Client: What is the target, and where is the site?

Consultant: It is a DNA-binding helix-turn-helix protein from Christensenella, possibly just one domain of it. The site spans helices and loops in the first half of the chain.

Client: Here is the target: MDRSNELKHFIANRVRELLKTNNIKNQTALSQILGFGANFISNLVNERSLPSVDKLDALCRHFDLTLSDFFKDDFSGNKSAEMLLHLLLEKYQAEDITMIYDVLNTVDRNKIKTLFATYSDYHNKKG

And the starting nanobody: QVQLVESGGGLVQAGGSLRLSCAASGFTVSSENMYWYRQAPGKEREWVAAIDSVGGRKEYADSVKGRFTISRDNAKNTVYLQMNSLKPEDTAVYYCYVDLDDDYWGQGTQVTVSA

In silico complex, binder last:
């Protein structure tokens, strides 16, 4: 299988994962929401063509992904989630984990991301 | 304006050949993935063939593999579908298609394959 066929297959699988994870049942509607023709998503998942980089970027941004995220080995984040769970159980006590859960469950995702980024920058400067 | 104009359809006996042409204007065919679809009476429109913008990689529906060939002539801004070993099941209106900022279809060209 040449590189073009391998890339078509890879992209098709990643798009199918995005559809499944986001419970997308209407490929035509998604294509049109992205600003493209009705067959855009179906042609990708059926491996009929390669997308242009700008169209793939638009698809990724619709799902809050970068192109880098789309091509990662840990695309769905499942491996990272497993590592986080193991870290929490190893390093923290039950009351700490309960507090962490409550914050993550109640505070807006973007605020949490900003908080982690801000703290990470502060800690690195001291390190 | 984006426009696709198909031609080359007609009546042909089973086992015969036809070459369809899709003349494009308003965009450059070499810059886009180009597709052929067809619609038989009483059926939904179905994909037939595709040619990628870069490298000219070609894909075909299983029902036409080995019999149909998609190609393009960038100088003429035209896409072709060479149809060989035609069967009555190939009878349909054939459409050229491009996905830009919207769906763009040609008006279609009728292919009728008689027994």
């Amino acid at each position: 299988m040449d590189r073009s066929n391998e890339l078509k297959h890879f992209i098709a699988n990643r798009v199918r994962e995005l559809l499944k994870t986001n419970n997308i049942k209407n490929q035509t509607a998604l294509s049109q929401i992205l600003g493209f023709g009705a067959n855009f998503i179906s042609n990708l998942v059926n491996e009929r063509s390669l997308p242009s980089v700008d169209k793939l970027d638009a698809l990724c941004r619709h799902f809050d992904l970068t192109l880098s995220d789309f091509f990662k080995d840990d695309f769905s984040g499942n491996k990272s989630a497993e590592m986080l769970l193991h870290l929490l159980l190893e390093k923290y006590q039950a009351e700490d984990i309960t507090m962490i859960y409550d914050v993550l469950n109640t505070v807006d995702r973007n605020k949490i991301k900003t908080l982690f980024a801000t703290y990470s920058d502060y800690h690195n400067k001291k390190g | 304006q984006v426009q696709l104009v198909e031609s080359g359809g007609g009546l042909v006996q089973a086992g015969g050949s036809l070459r369809l042409s899709c003349a494009a204007s308003g965009f450059t065919v070499s810059s886009e993935n180009m597709y052929w679809y067809r619609q038989a009476p009483g059926k939904e429109r179905e994909w037939v063939a595709a040619i990628d913008s870069v490298g000219g990689r070609k894909e075909y529906a299983d029902s036409v593999k080995g019999r149909f060939t998609i190609s393009r002539d960038n100088a003429k801004n035209t896409v072709y579908l060479q149809m060989n070993s035609l069967k009555p099941e190939d009878t349909a209106v054939y459409y050229c298609y491009v996905d830009l900022d919207d769906d763009y279809w040609g008006q279609g060209t009728q292919v009728t394959v008689s027994a």

Consultant: Numbering runs sequentially along each chain, with no antibody scheme. Every structure and binding outcome here is computed, not measured.

Client: What happens with the nanobody's Glu59 to Thr, together with Leu100 to Ser?

Consultant: Glu59, in CDR2, forms a salt bridge with target Lys8 and rests against target Arg48. Leu100, in CDR3, only grazes the target's Gly35 to Gly37 loop and Lys55. Predicted affinity rises, making this the working design. Thr59 hydrogen-bonds to the Arg48 backbone, Ser100 stays peripheral, and binder Glu32 gains a salt bridge with Lys55. Neither edit can be credited alone.

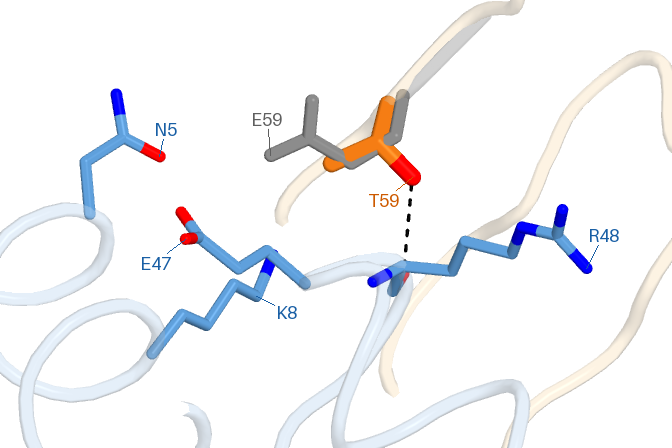
Glu59 to Thr near target Lys8 and Arg48, with the old side chain gray, the new one orange and target residues blue. Dashes in these pictures mark polar contacts in a single prediction; the discussion ignores those that don't recur across predictions.

Client: How about Asp52 to Thr with Arg57 to Phe?

Consultant: Both are in CDR2. Asp52 pairs with target Lys8 and hydrogen-bonds to the target's Leu50 backbone. Arg57 forms a salt bridge with target Asp2, touches Ser4 and hydrogen-bonds to Asn5, but lies near the like-charged Lys8. The pair brings a large predicted loss, with no reliable placement on the target. Losing either charge could be responsible.

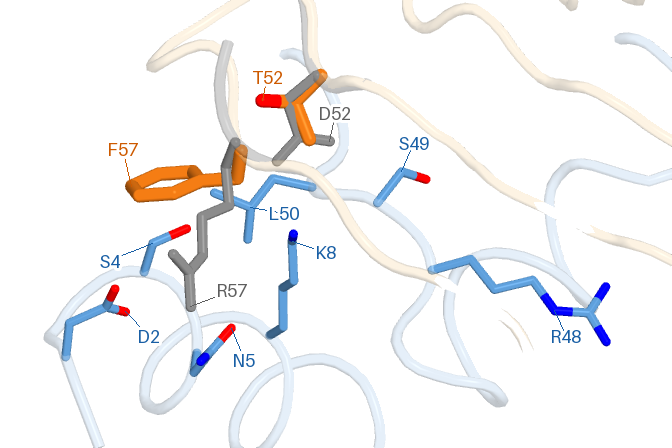
Asp52 to Thr and Arg57 to Phe, overlaid on the earlier pose near target Asp2, Lys8 and Leu50.

Client: And Asp99 to Gly?

Consultant: This CDR3 residue lies against target Gly37 and Phe40. Computed binding goes down sharply, and the complex becomes uncertain. Glycine may give up that contact and loosen the loop.

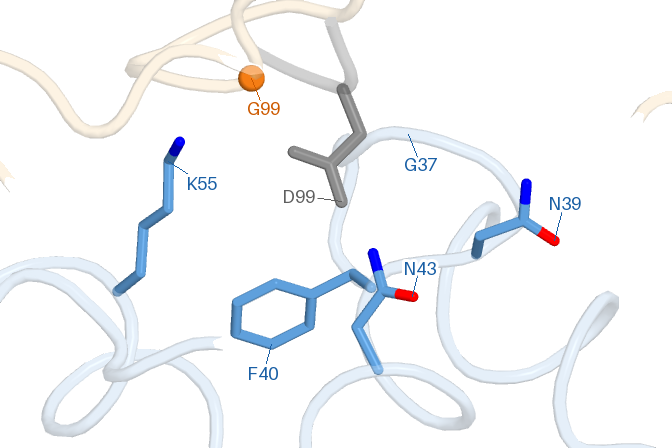
Asp99 to Gly near target Gly37 and Phe40.

Client: What about Asp99 to Arg?

Consultant: The same contacts with Gly37 and Phe40 are at stake. Predicted binding is far weaker, with no dependable arrangement. Both replacements remove a short acidic side chain, which may suit a spot near target Lys55.

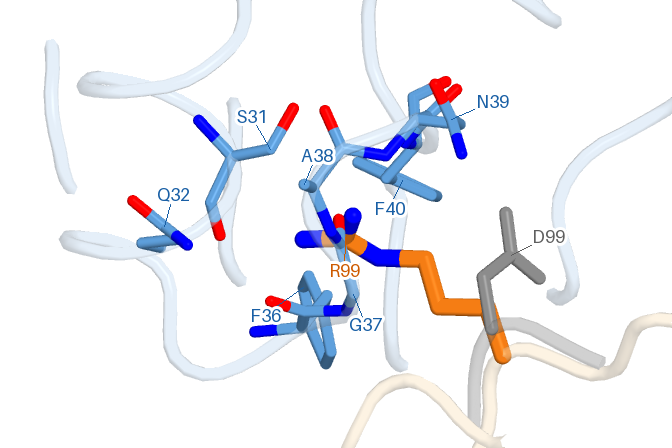
Asp99 to Arg, overlaid on the earlier pose near target Gly37 and Phe40.

Client: What does Asp52 to Thr do alone?

Consultant: It replaces the partner of target Lys8 and the Leu50 backbone. This is predicted to be severely damaging, leaving the docking unresolved. Threonine cannot form the salt bridge, a likely cause. This edit could account for the earlier pair's loss, so Phe57's effect remains unknown.

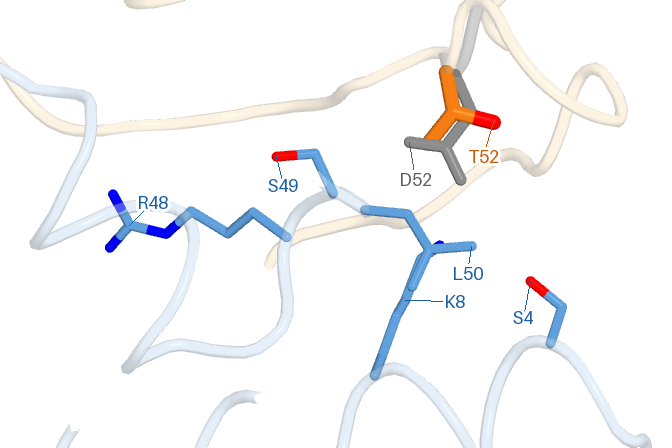
Asp52 to Thr, overlaid on the earlier pose near target Lys8 and Leu50.

Client: And Asn33 to Ile?

Consultant: Asn33, in CDR1, sits against target Ser49 and hydrogen-bonds to it and to the Leu50 backbone. Predicted affinity falls steeply, and no convincing complex emerges. Isoleucine is similar in size but nonpolar, so it probably leaves those polar groups unpartnered.

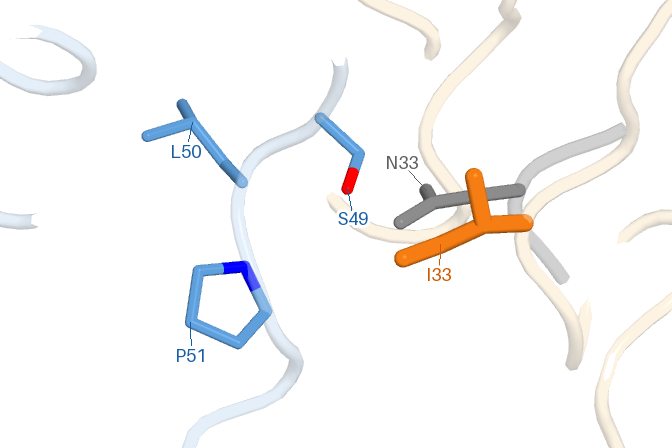
Asn33 to Ile near target Ser49 and Leu50.

Client: How does Tyr97 to Asp fare?

Consultant: Tyr97, in CDR3, leans on target Asn39 and hydrogen-bonds to its side chain and backbone. The edit is predicted to be tolerated, with about the same binding, and is not carried forward. Asp97 keeps a hydrogen bond to Asn39, and binder Tyr37 now packs there, perhaps compensating for the ring. Other contacts shift, and Asp52 loses its bond to Leu50.

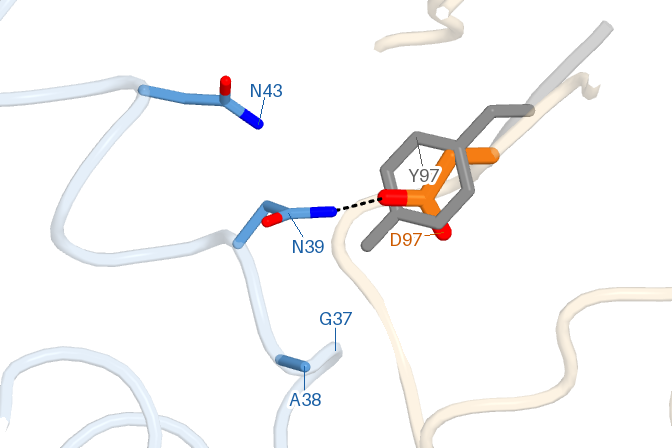
Tyr97 to Asp near target Asn39.

Client: What about Asp52 to Asn?

Consultant: Asp52 holds target Lys8 and the Leu50 backbone in the working design. The predicted loss is large, with no trustworthy binding position. Asparagine keeps nearly the same shape and can hydrogen-bond, which suggests the negative charge itself matters.

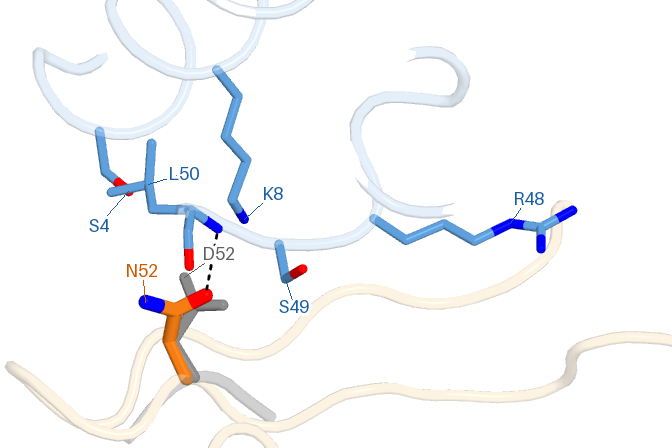
Asp52 to Asn near target Lys8 and Leu50.

Client: And Tyr35 to Trp?

Consultant: Tyr35, in CDR1, nestles against target Asn43 and Ser49 and hydrogen-bonds to Ser49. Computed binding goes down heavily, and the nanobody's placement is unclear. Tryptophan lacks the hydroxyl and may be too broad for the space.

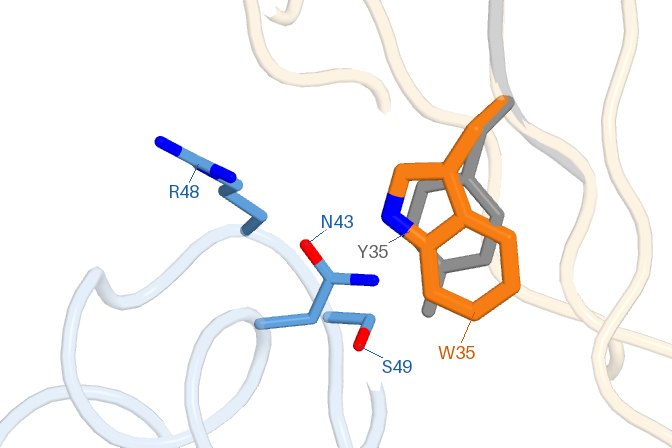
Tyr35 to Trp, overlaid on the earlier pose near target Asn43 and Ser49.

Client: What happens with Ala50 to Leu?

Consultant: The binder's Ala50, in CDR2, only brushes target Arg48. The edit is predicted to be highly damaging, with no credible docking. Such a faint contact does not explain this, though leucine may crowd Arg48 or neighboring binder residues.

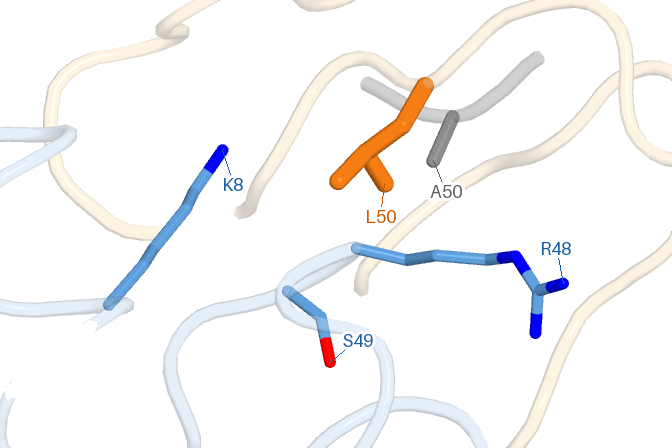
Ala50 to Leu near target Arg48 and Ser49.

Client: And Thr59 to Arg?

Consultant: Thr59 hydrogen-bonds to the backbone of target Arg48. Predicted binding is much weaker, and the complex is poorly defined. A long positive side chain is plausibly repelled by Arg48 and Lys8, unlike the earlier glutamate or threonine.

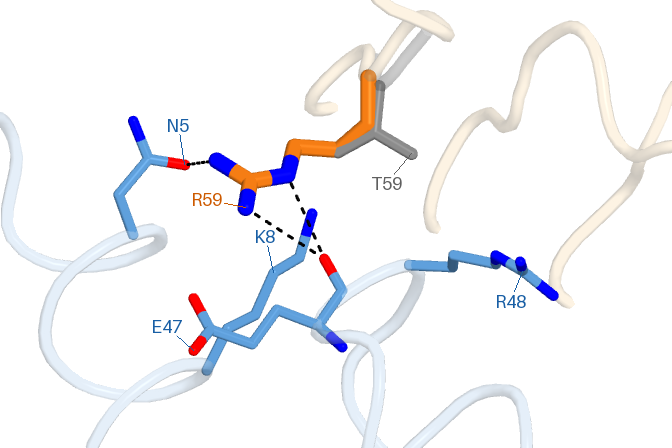
Thr59 to Arg near target Lys8 and Arg48.

Client: What about Tyr35 to Gln with Asp52 to Gly?

Consultant: Tyr35 contacts target Asn43 and Ser49, while Asp52 engages Lys8 and Leu50. Predicted affinity falls a long way, and no firm arrangement appears. Given the other Asp52 edits, losing that charge may suffice, so Gln35 cannot be judged separately.

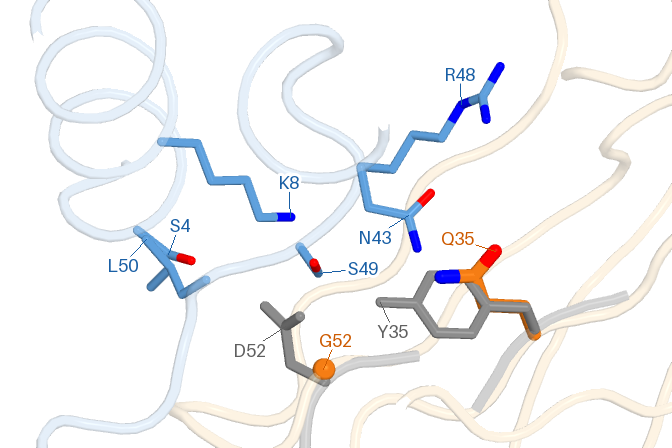
Tyr35 to Gln and Asp52 to Gly near target Lys8, Asn43 and Ser49.

Client: How does Asn33 to Gly do?

Consultant: It removes the side chain that meets target Ser49 and Leu50. There is a predicted loss, though smaller than with isoleucine. Gly33 makes no lasting contact with the target. Both replacements lack the amide, but glycine presumably avoids pressing a hydrophobic group against polar atoms.

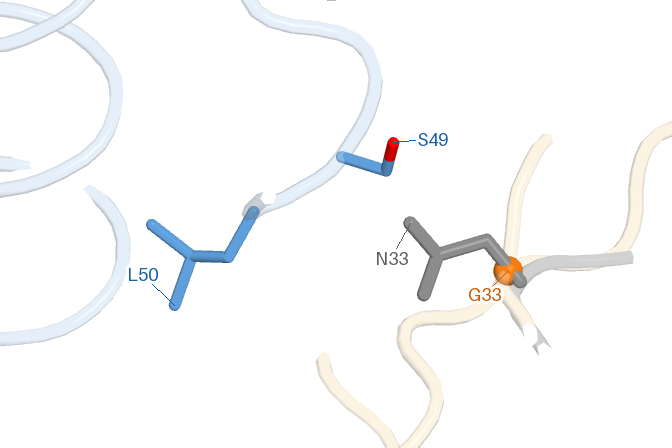
Asn33 to Gly near target Ser49 and Leu50.

Client: And Arg57 to Asn?

Consultant: Arg57 contacts target Asp2, Ser4 and Asn5, with its charge close to Lys8. The edit is predicted to be advantageous and joins the working design. Asn57 keeps the Ser4 contact and hydrogen-bonds to Lys8. Turning repulsion into a hydrogen bond apparently outweighs losing the Asp2 salt bridge.

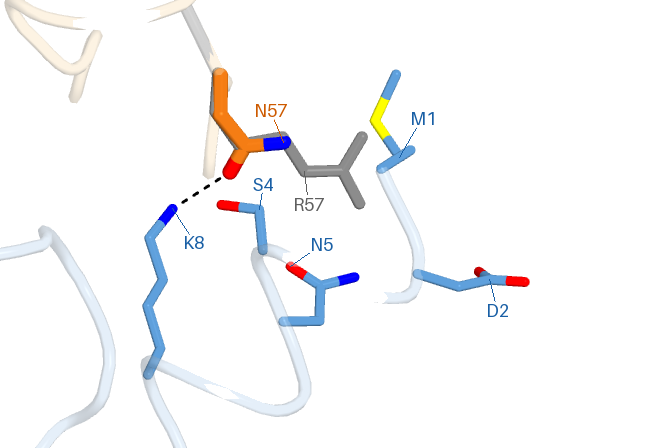
Arg57 to Asn near target Asp2, Ser4 and Lys8.

Client: What about Asp52 to Trp?

Consultant: Asp52 still links target Lys8 and the Leu50 backbone. Computed binding goes down drastically, with no settled position on the target. Like every replacement tried here, tryptophan lacks the charge, and its bulk may add crowding.

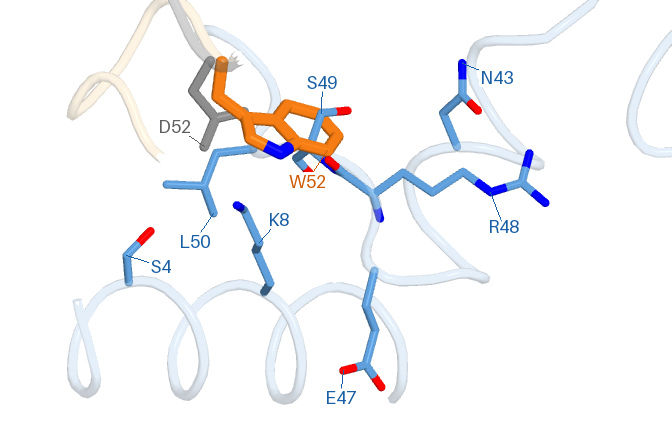
Asp52 to Trp, overlaid on the earlier pose near target Lys8 and Leu50.

Client: And Asp102 to Gly?

Consultant: Asp102, in CDR3, only skims target Phe36 and Gly37. The result is a predicted gain, and the edit is kept. Gly102 remains marginal, but binder Asp99 gains packing against Phe36 and a salt bridge with Lys55. Glu32 loses its bridge to Lys55, Tyr97 its hydrogen bond to Asn39, and Asp99 one to the Phe40 backbone. Glycine may help indirectly, by letting CDR3 settle differently.

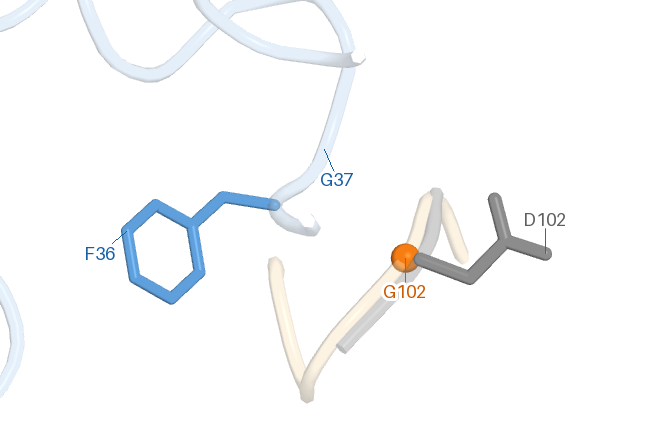
Asp102 to Gly near target Phe36 and Gly37.

Client: Which design is best overall?

Consultant: The one combining Arg57 to Asn, Glu59 to Thr, Leu100 to Ser and Asp102 to Gly. Its predicted binding is far stronger than the start's, although the modelled interface is only moderately certain.

Its sequence is: QVQLVESGGGLVQAGGSLRLSCAASGFTVSSENMYWYRQAPGKEREWVAAIDSVGGNKTYADSVKGRFTISRDNAKNTVYLQMNSLKPEDTAVYYCYVDSDGDYWGQGTQVTVSA

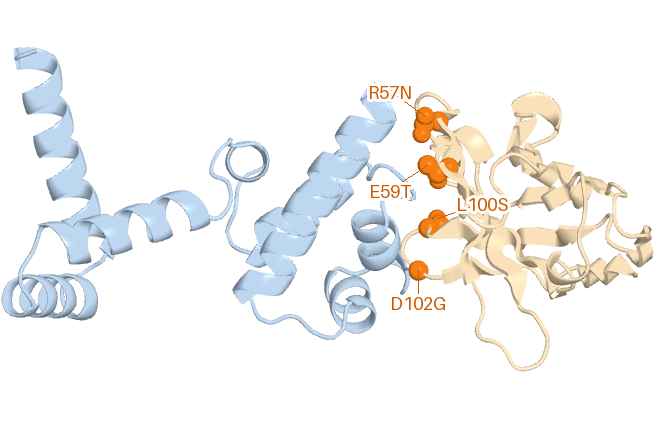
The final complex, with the target pale blue, the binder pale orange and side chains that differ from the start as orange spheres.

Client: What does this target want from a binder?

Consultant: The predictions favor a largely polar face with acids opposite the target's lysines: Asp52 at Lys8, and Asp99 against the Gly37 loop and Lys55. They favor Asn33's amide at the target's Ser49 and Leu50, and Tyr35's ring and hydroxyl at Asn43 and Ser49. Binder Tyr37, Trp47 and Asp103 also contact the target, but are untested.

Around that core, they favor small Ala50, compact neutral polar residues at 57 and 59, and glycine at 102, while 97 accepts tyrosine or aspartate. They argue against removing either key acid, placing positive charge near target Lys8 and Arg48, losing the amide at 33, or adding bulk at 35 and 50.